Client: The target is a thioredoxin family protein from Desulfobulbaceae, possibly a single domain of it: MALKLELFSSPACGKCDQVKKKLQKIADQSEGAIEFTVVNILQEMDYALKLGVLSTPAIAVNGKTAAFGLPDMEELEKILADHLTGGVE

The starting binder is a nanobody: QVQLAESGGGLVQPGGSLRLSCSASGGVSLNFFTGWYRQAPGKQRELVASILEGESTYTNYADSVKGRFTISRDNVEKRVYLEMNNLKPEDTAVYYCNARYKKGNYWGQGTQVTVSS

A model of the two together, with the target as the first chain:
């Protein structure tokens, strides 16, 4: 299964465009291993609140919030690597 | 129909070195996320090292192998390597290559590494 990566964004988020571009580039480089979507918090308020997202940017991985605010790229890559590490049943 | 293949395993004395190699076939690529795992008899398979290509190259290692093992990727030969130095008996295991490509999670058949006097 592809890793589902979500960026919570809003029109008022000054840094969201930069984060979006970086995440999109990683998802593109993943050749389908990462499915990246942008969640507009103004359109998906119930979902955002369910995940505890009160401000933008925020990042969720596989339906669970992984970061609030703007993680640096090393932290983000660590989060992605940890989730991409295959569990062996 | 195994699309990943490991090589480079063998028998080595404690303190010795080996280099494992992983290659892909059948259209599978090692360009994004590749990991080396190992499984000793009676134990669960565990992550040894991983390499992720994002904005930069991110590598991660199990604490037990830090400073002794190095993961790397060669884009010309299209291989991922695990260089293992200062090998110890507790490194004895079958070593598996794993890669994420598209929606697939691919594993090789494994290569045996035995560290014994």
């Amino acid at each position: 299964m592809a890793l589902k990566l979500e960026l919570f964004s809003s029109p008022a988020c000054g840094k969201c465009d930069q984060v979006k571009k970086k995440l999109q580039k990683i998802a593109d480089q993943s050749e389908g291993a990462i499915e990246f979507t942008v969640v507009n918090i103004l359109q998906e308020m119930d979902y955002a609140l369910k995940l505890g997202v009160l401000s933008t940017p925020a990042i969720a991985v596989n339906g669970k919030t992984a970061a609030f605010g703007l993680p640096d790229m090393e932290e983000l890559e660590k989060i992605l690597a940890d989730h991409l590490t295959g569990g062996v049943e | 129909q195994v699309q990943l293949a490991e090589s480079g395993g063998g028998l080595v004395q404690p303190g010795g070195s080996l280099r494992l190699s992983c290659s892909a076939s059948g259209g599978v690529s090692l360009n994004f996320f590749t990991g080396w795992y190992r499984q000793a008899p009676g134990k669960q398979r565990e992550l040894v090292a991983s390499i992720l290509e994002g904005e930069s190259t991110y590598t991660n290692y199990a604490d037990s192998v830090k400073g002794r093992f190095t993961i790397s990727r060669d884009n010309v030969e299209k291989r991922v390597y695990l260089e293992m130095n200062n090998l110890k008996p507790e490194d004895t295991a079958v070593y598996y290559c794993n890669a994420r490509y598209k929606k697939g999670n691919y594993w090789g058949q494994g290569t045996q590494v035995t560290v014994s006097s």

Where do they meet?

Consultant: Mainly on the target's last helix, from Glu77 to Leu84 and on to Thr85, and on a neighbouring stretch from Ile26 to Glu35. Numbering is sequential along each chain, without antibody conventions. Every structure and outcome here is computed, and none is measured in an assay.

Client: The starting nanobody is our template until something beats it. Do Phe33→Trp, Tyr58→Lys and Tyr101→Asn together leave it binding better or worse?

Consultant: Far worse, by prediction. In the template, Phe33 rests on target Ala81, Leu84 and Thr85, Tyr58 on Glu77, Lys78 and Ala81, and Tyr101 on Glu31. The variant has no reliable placement. Enlarging one ring and removing two may spoil the fit, but the effects can't be separated.

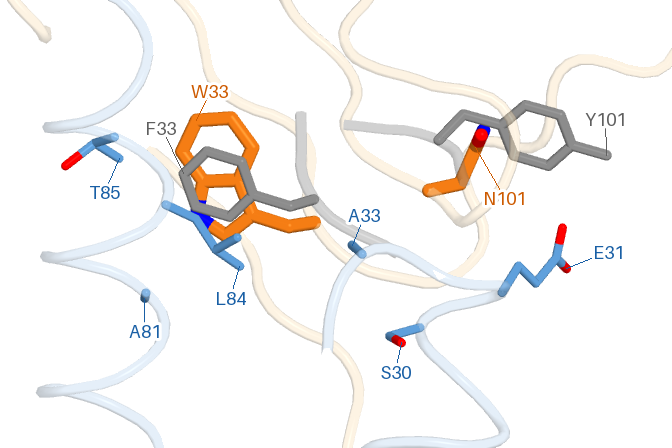
Phe33→Trp and Tyr101→Asn near target Glu31, Ala81 and Leu84, with old side chains gray, new ones orange and target residues blue. The close-ups each come from a single predicted structure, whose polar contacts are dashed; only those that persist from model to model count as bonds in the text.

Client: Is Glu55→Asn, in CDR2, stronger, weaker or unchanged?

Consultant: Essentially unchanged in predicted binding, so the template stays. Asn55 keeps the backbone hydrogen bond to target Glu77 and adds contact with Met73. Removing the charge apparently achieves little by itself.

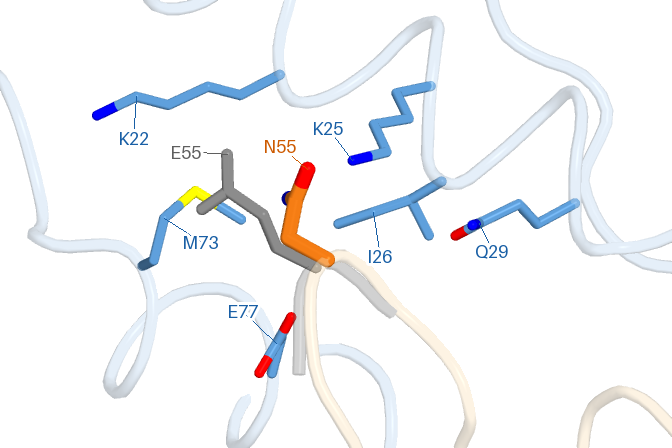
Glu55→Asn beside target Met73 and Glu77.

Client: Does Glu55→Asp with Tyr101→Leu improve binding?

Consultant: No, predicted binding declines sharply. No dependable arrangement emerges to replace the template's contacts with target Glu77 and Glu31. Aspartate keeps a negative charge near Glu77, and leucine removes a CDR3 ring; either could matter.

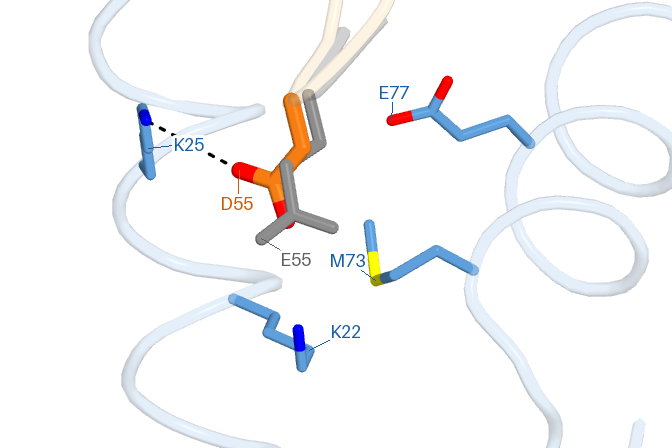
Glu55→Asp with target Lys22, Met73 and Glu77.

Client: Better or worse with Phe32→Arg, Arg100→Lys and Lys102→Asn?

Consultant: Much worse in the model, which cannot place the binder confidently. Phe32, in CDR1, normally nestles among target Ile26, Ser30, Ala33, Ile34 and Leu84. Arg100 and Lys102 hydrogen-bond to the backbones of Leu84 and Glu31, respectively. A charge in Phe32's largely greasy pocket is a plausible, unproven cause.

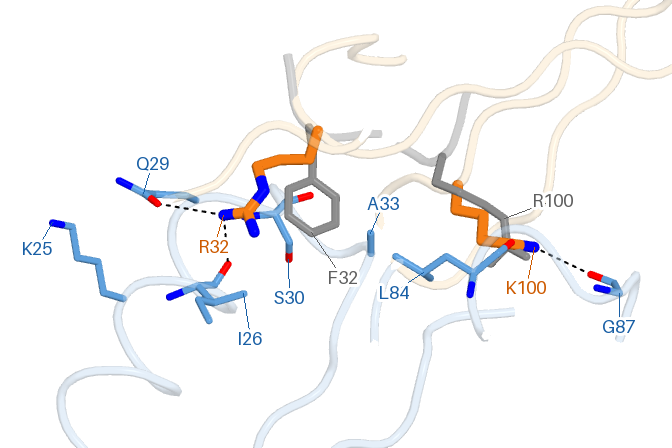
Phe32→Arg and Arg100→Lys near target Ile26, Ala33 and Leu84.

Client: How would you classify Leu52→Ile?

Consultant: As a far weaker predicted binder. Leu52 lies against target Glu77 and Ala81, whereas the isoleucine version finds no convincing position. The two are equally large, so branching next to the backbone may be what fits poorly.

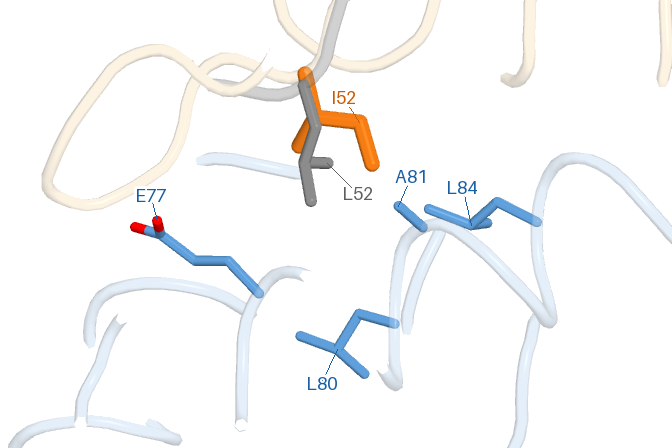
Leu52→Ile facing target Glu77, Leu80, Ala81 and Leu84.

Client: Is there any gain from Ser29→Thr, Phe33→Met and Tyr58→Asn?

Consultant: No, a large loss is predicted, with no trustworthy complex. The step alters Ser29, which hydrogen-bonds to target Glu31, and removes both rings flanking Ala81. Losing that flat coverage of the helix may contribute.

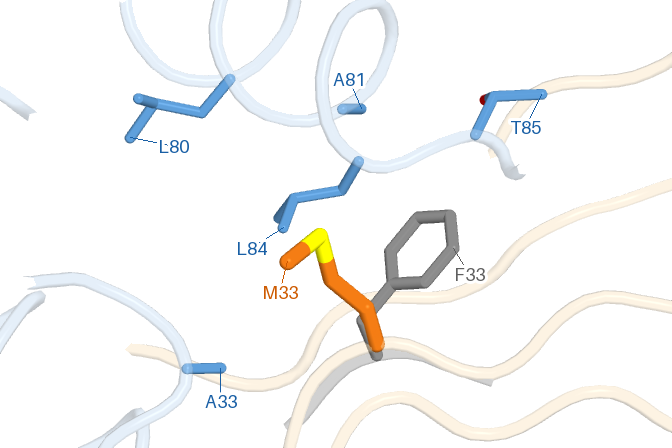
Phe33→Met, laid onto the earlier design's pose, near target Ala81, Leu84 and Thr85.

Client: Do Phe32→Leu, Phe33→Tyr and Lys102→Arg help or hurt?

Consultant: They hurt badly in the prediction, leaving the binding position unresolved. Each looks conservative, but both phenylalanines touch target Leu84, and shrinking one while adding a hydroxyl to the other could upset their packing. An effect of Arg102 can't be excluded.

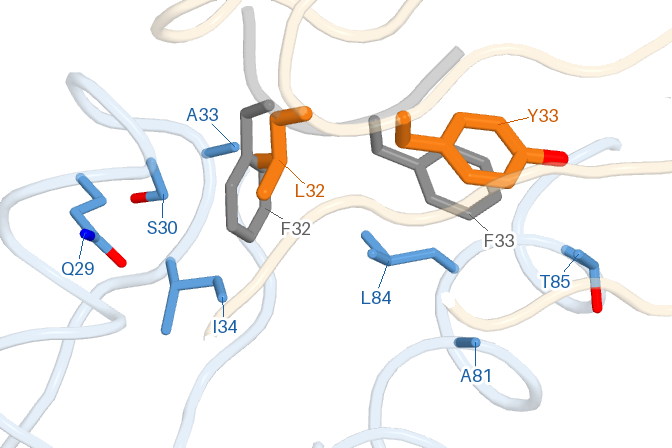
Phe32→Leu and Phe33→Tyr around target Ala33, Ile34 and Leu84.

Client: Stronger, weaker or unchanged for Leu52→Phe, Glu53→Asn and Tyr58→Leu?

Consultant: Stronger, as modelled, and this becomes the template. Phe52 retains target Glu77 and Ala81 and also reaches Leu80 and Leu84. Asn53, like the glutamate, only grazes Gln29, while Leu58 gives up Ala81. Elsewhere, binder Phe32 gains Gln29 and Trp107 loses Val88. Fuller hydrophobic packing at 52 might explain the gain, though this step doesn't isolate it.

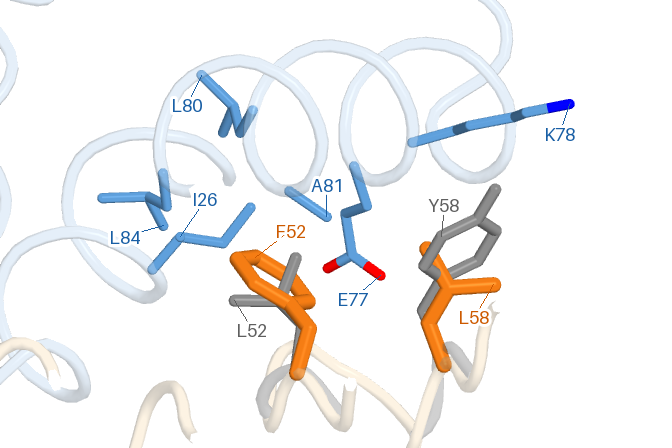
Leu52→Phe and Tyr58→Leu along target Glu77, Lys78, Leu80, Ala81 and Leu84.

Client: Does Phe52→Met with Glu55→Phe improve on that?

Consultant: Yes, predicted binding improves, and both carry forward. Met52 touches just target Glu77 and Ala81. Phe55 removes a negative charge close to Glu77, keeps the backbone hydrogen bond, and spreads over Lys22, Ile26 and Met73. Binder Asn53 also gains a backbone hydrogen bond to Gln29. Since asparagine at 55 made no difference earlier, the added nonpolar contact seems likelier to matter than charge removal, although Met52 may contribute.

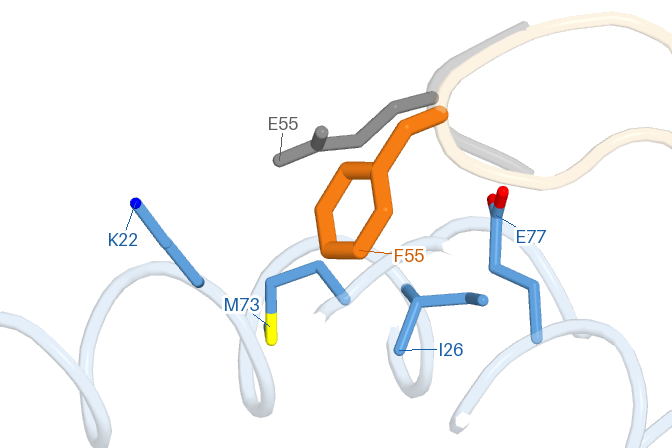
Glu55→Phe among target Lys22, Ile26, Met73 and Glu77.

Client: Better or worse with Phe55→Leu and Arg100→Asn?

Consultant: Neither; predicted binding is about equal, and the template stands. Leu55 covers the same target patch plus Lys25, and Asn100 preserves the packing and hydrogen bond at Leu84. That suggests neither a ring at 55 nor a charge at 100 is essential.

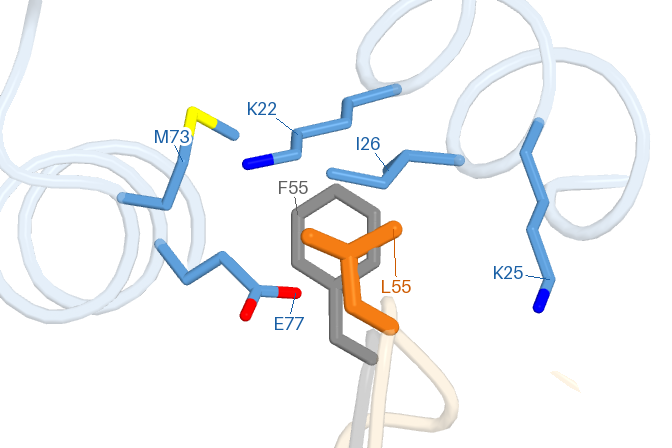
Phe55→Leu with target Lys22, Lys25, Ile26, Met73 and Glu77.

Client: Where do Phe32→Thr, Phe33→Ile and Lys102→Leu fall?

Consultant: Among the much weaker predicted binders, with no credible docking. Smaller, branched side chains probably cannot fill the space the two rings occupy around target Leu84. Position 102, which pairs with Glu31 through its backbone, changes too, so the cause is uncertain.

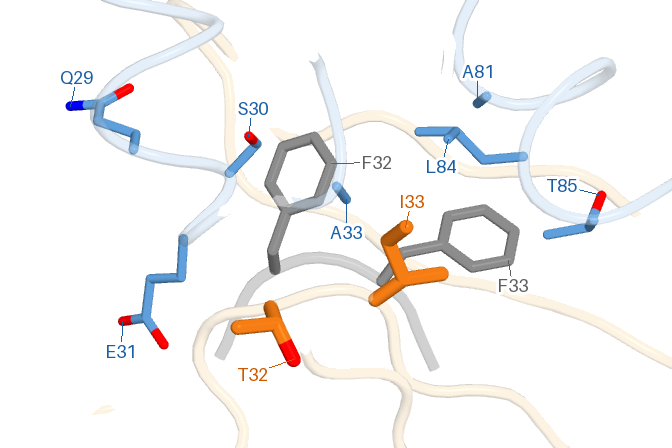
Phe32→Thr and Phe33→Ile near target Ala33, Ala81 and Leu84.

Client: Does restoring tyrosine, Leu58→Tyr, improve binding?

Consultant: Yes, the model favors it, making this the template. Tyr58 keeps target Glu77 and Lys78 and recovers Ala81. Meanwhile, binder Met52 reaches Leu80, Phe55 reaches Leu76, and Ser56 regains a backbone hydrogen bond to Glu77. The broad ring seems to seat all of CDR2 more closely, so the earlier gain probably came despite Leu58.

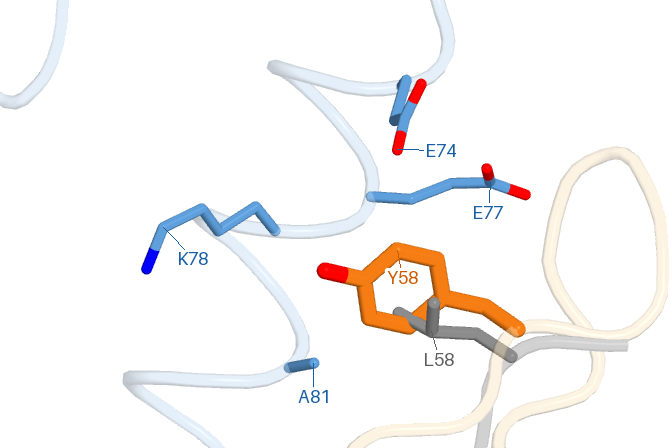
Leu58→Tyr against target Glu77, Lys78 and Ala81.

Client: Do Asn53→Asp, Gly54→Ile and Tyr58→Phe leave it better or worse?

Consultant: Far worse, computationally. Asp53 loses the backbone hydrogen bond to target Gln29, Ile54 keeps its own and adds Ile26, and Phe58 loses Glu77. Binder Phe32, Phe33 and Phe55 lose Ile26, Ala81 and Leu76, respectively. Bulk in place of glycine may push the loops out of position, but the new charge or missing hydroxyl could also be responsible.

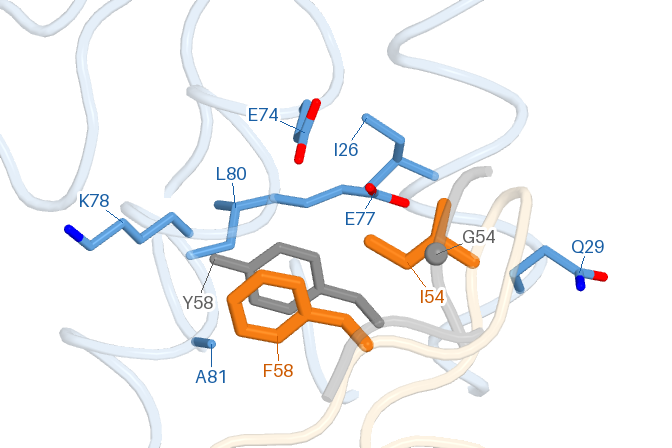
Gly54→Ile and Tyr58→Phe with target Ile26, Gln29, Glu77, Lys78 and Ala81.

Client: Is Asn31→Ser stronger, weaker or unchanged?

Consultant: No real change is expected, so we keep the template. Asn31 hardly meets target Glu31, while serine hydrogen-bonds to it. Such a bond may merely replace one to water.

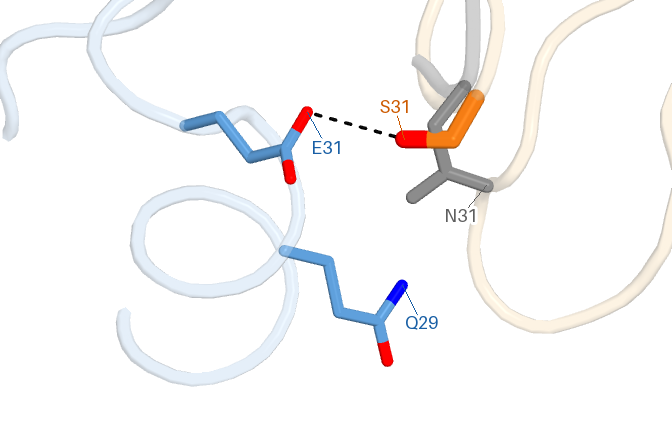
Asn31→Ser near target Gln29 and Glu31.

Client: Does Phe32→Tyr improve binding?

Consultant: No, predicted binding drops steeply. Tyr32 still touches target Ser30, Ala33, Ile34 and Leu84 but loses Ile26, and binder Asn53 and Gly54 lose their backbone hydrogen bonds to Gln29. Only a hydroxyl is added, which suggests a snug pocket that tolerates little extra size or polarity.

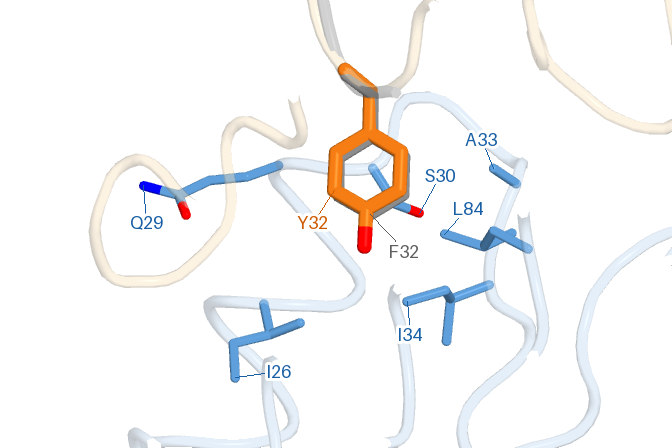
Phe32→Tyr among target Ile26, Ser30, Ala33, Ile34 and Leu84.

Client: Better or worse with Phe32→Lys, Phe55→Leu and Lys103→Arg?

Consultant: Predicted to be much worse, with no well-defined complex. Leu55 was tolerated earlier, and arginine could in principle keep Lys103's salt bridge to target Glu35. That makes lysine in the nonpolar Phe32 pocket the leading suspect.

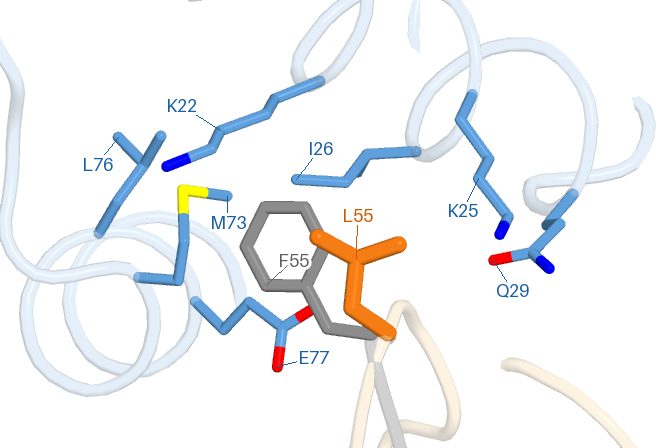
Phe55→Leu near target Ile26, Met73, Leu76 and Glu77.

Client: Which design is best overall?

Consultant: The one carrying Leu52→Met, Glu53→Asn and Glu55→Phe, with Tyr58 restored. It is predicted to bind far better than the starting nanobody, with moderate confidence in the modelled interface. Its sequence is: QVQLAESGGGLVQPGGSLRLSCSASGGVSLNFFTGWYRQAPGKQRELVASIMNGFSTYTNYADSVKGRFTISRDNVEKRVYLEMNNLKPEDTAVYYCNARYKKGNYWGQGTQVTVSS

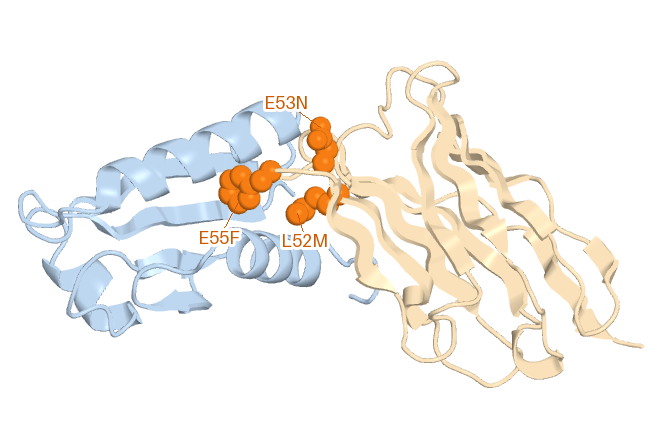
The whole final complex, with the target pale blue, the binder pale orange and side chains differing from the start as orange spheres.

Client: So what does this target want from a binder?

Consultant: The predictions favor hydrophobic coverage of its helices, edged by backbone hydrogen bonds. Keep binder Phe32 in the pocket formed by target Ile26, Ala33, Ile34 and Leu84, and Phe33 over Ala81 and Thr85, though the latter was only ever changed alongside other residues. Position 52 suits methionine or phenylalanine against Glu77, Leu80 and Ala81. Position 55 suits phenylalanine or leucine near Ile26 and Met73, and 58 prefers tyrosine to leucine.

Preserve the backbone bonds from Asn53 and Gly54 to target Gln29, and CDR3's links to Glu31, Glu35 and Leu84. Positions 31 and 100 appear to allow some polar alternatives. The predictions argue against tyrosine at 32 and isoleucine at 52 and, less certainly, against charged or smaller residues at 32 and bulk at 54.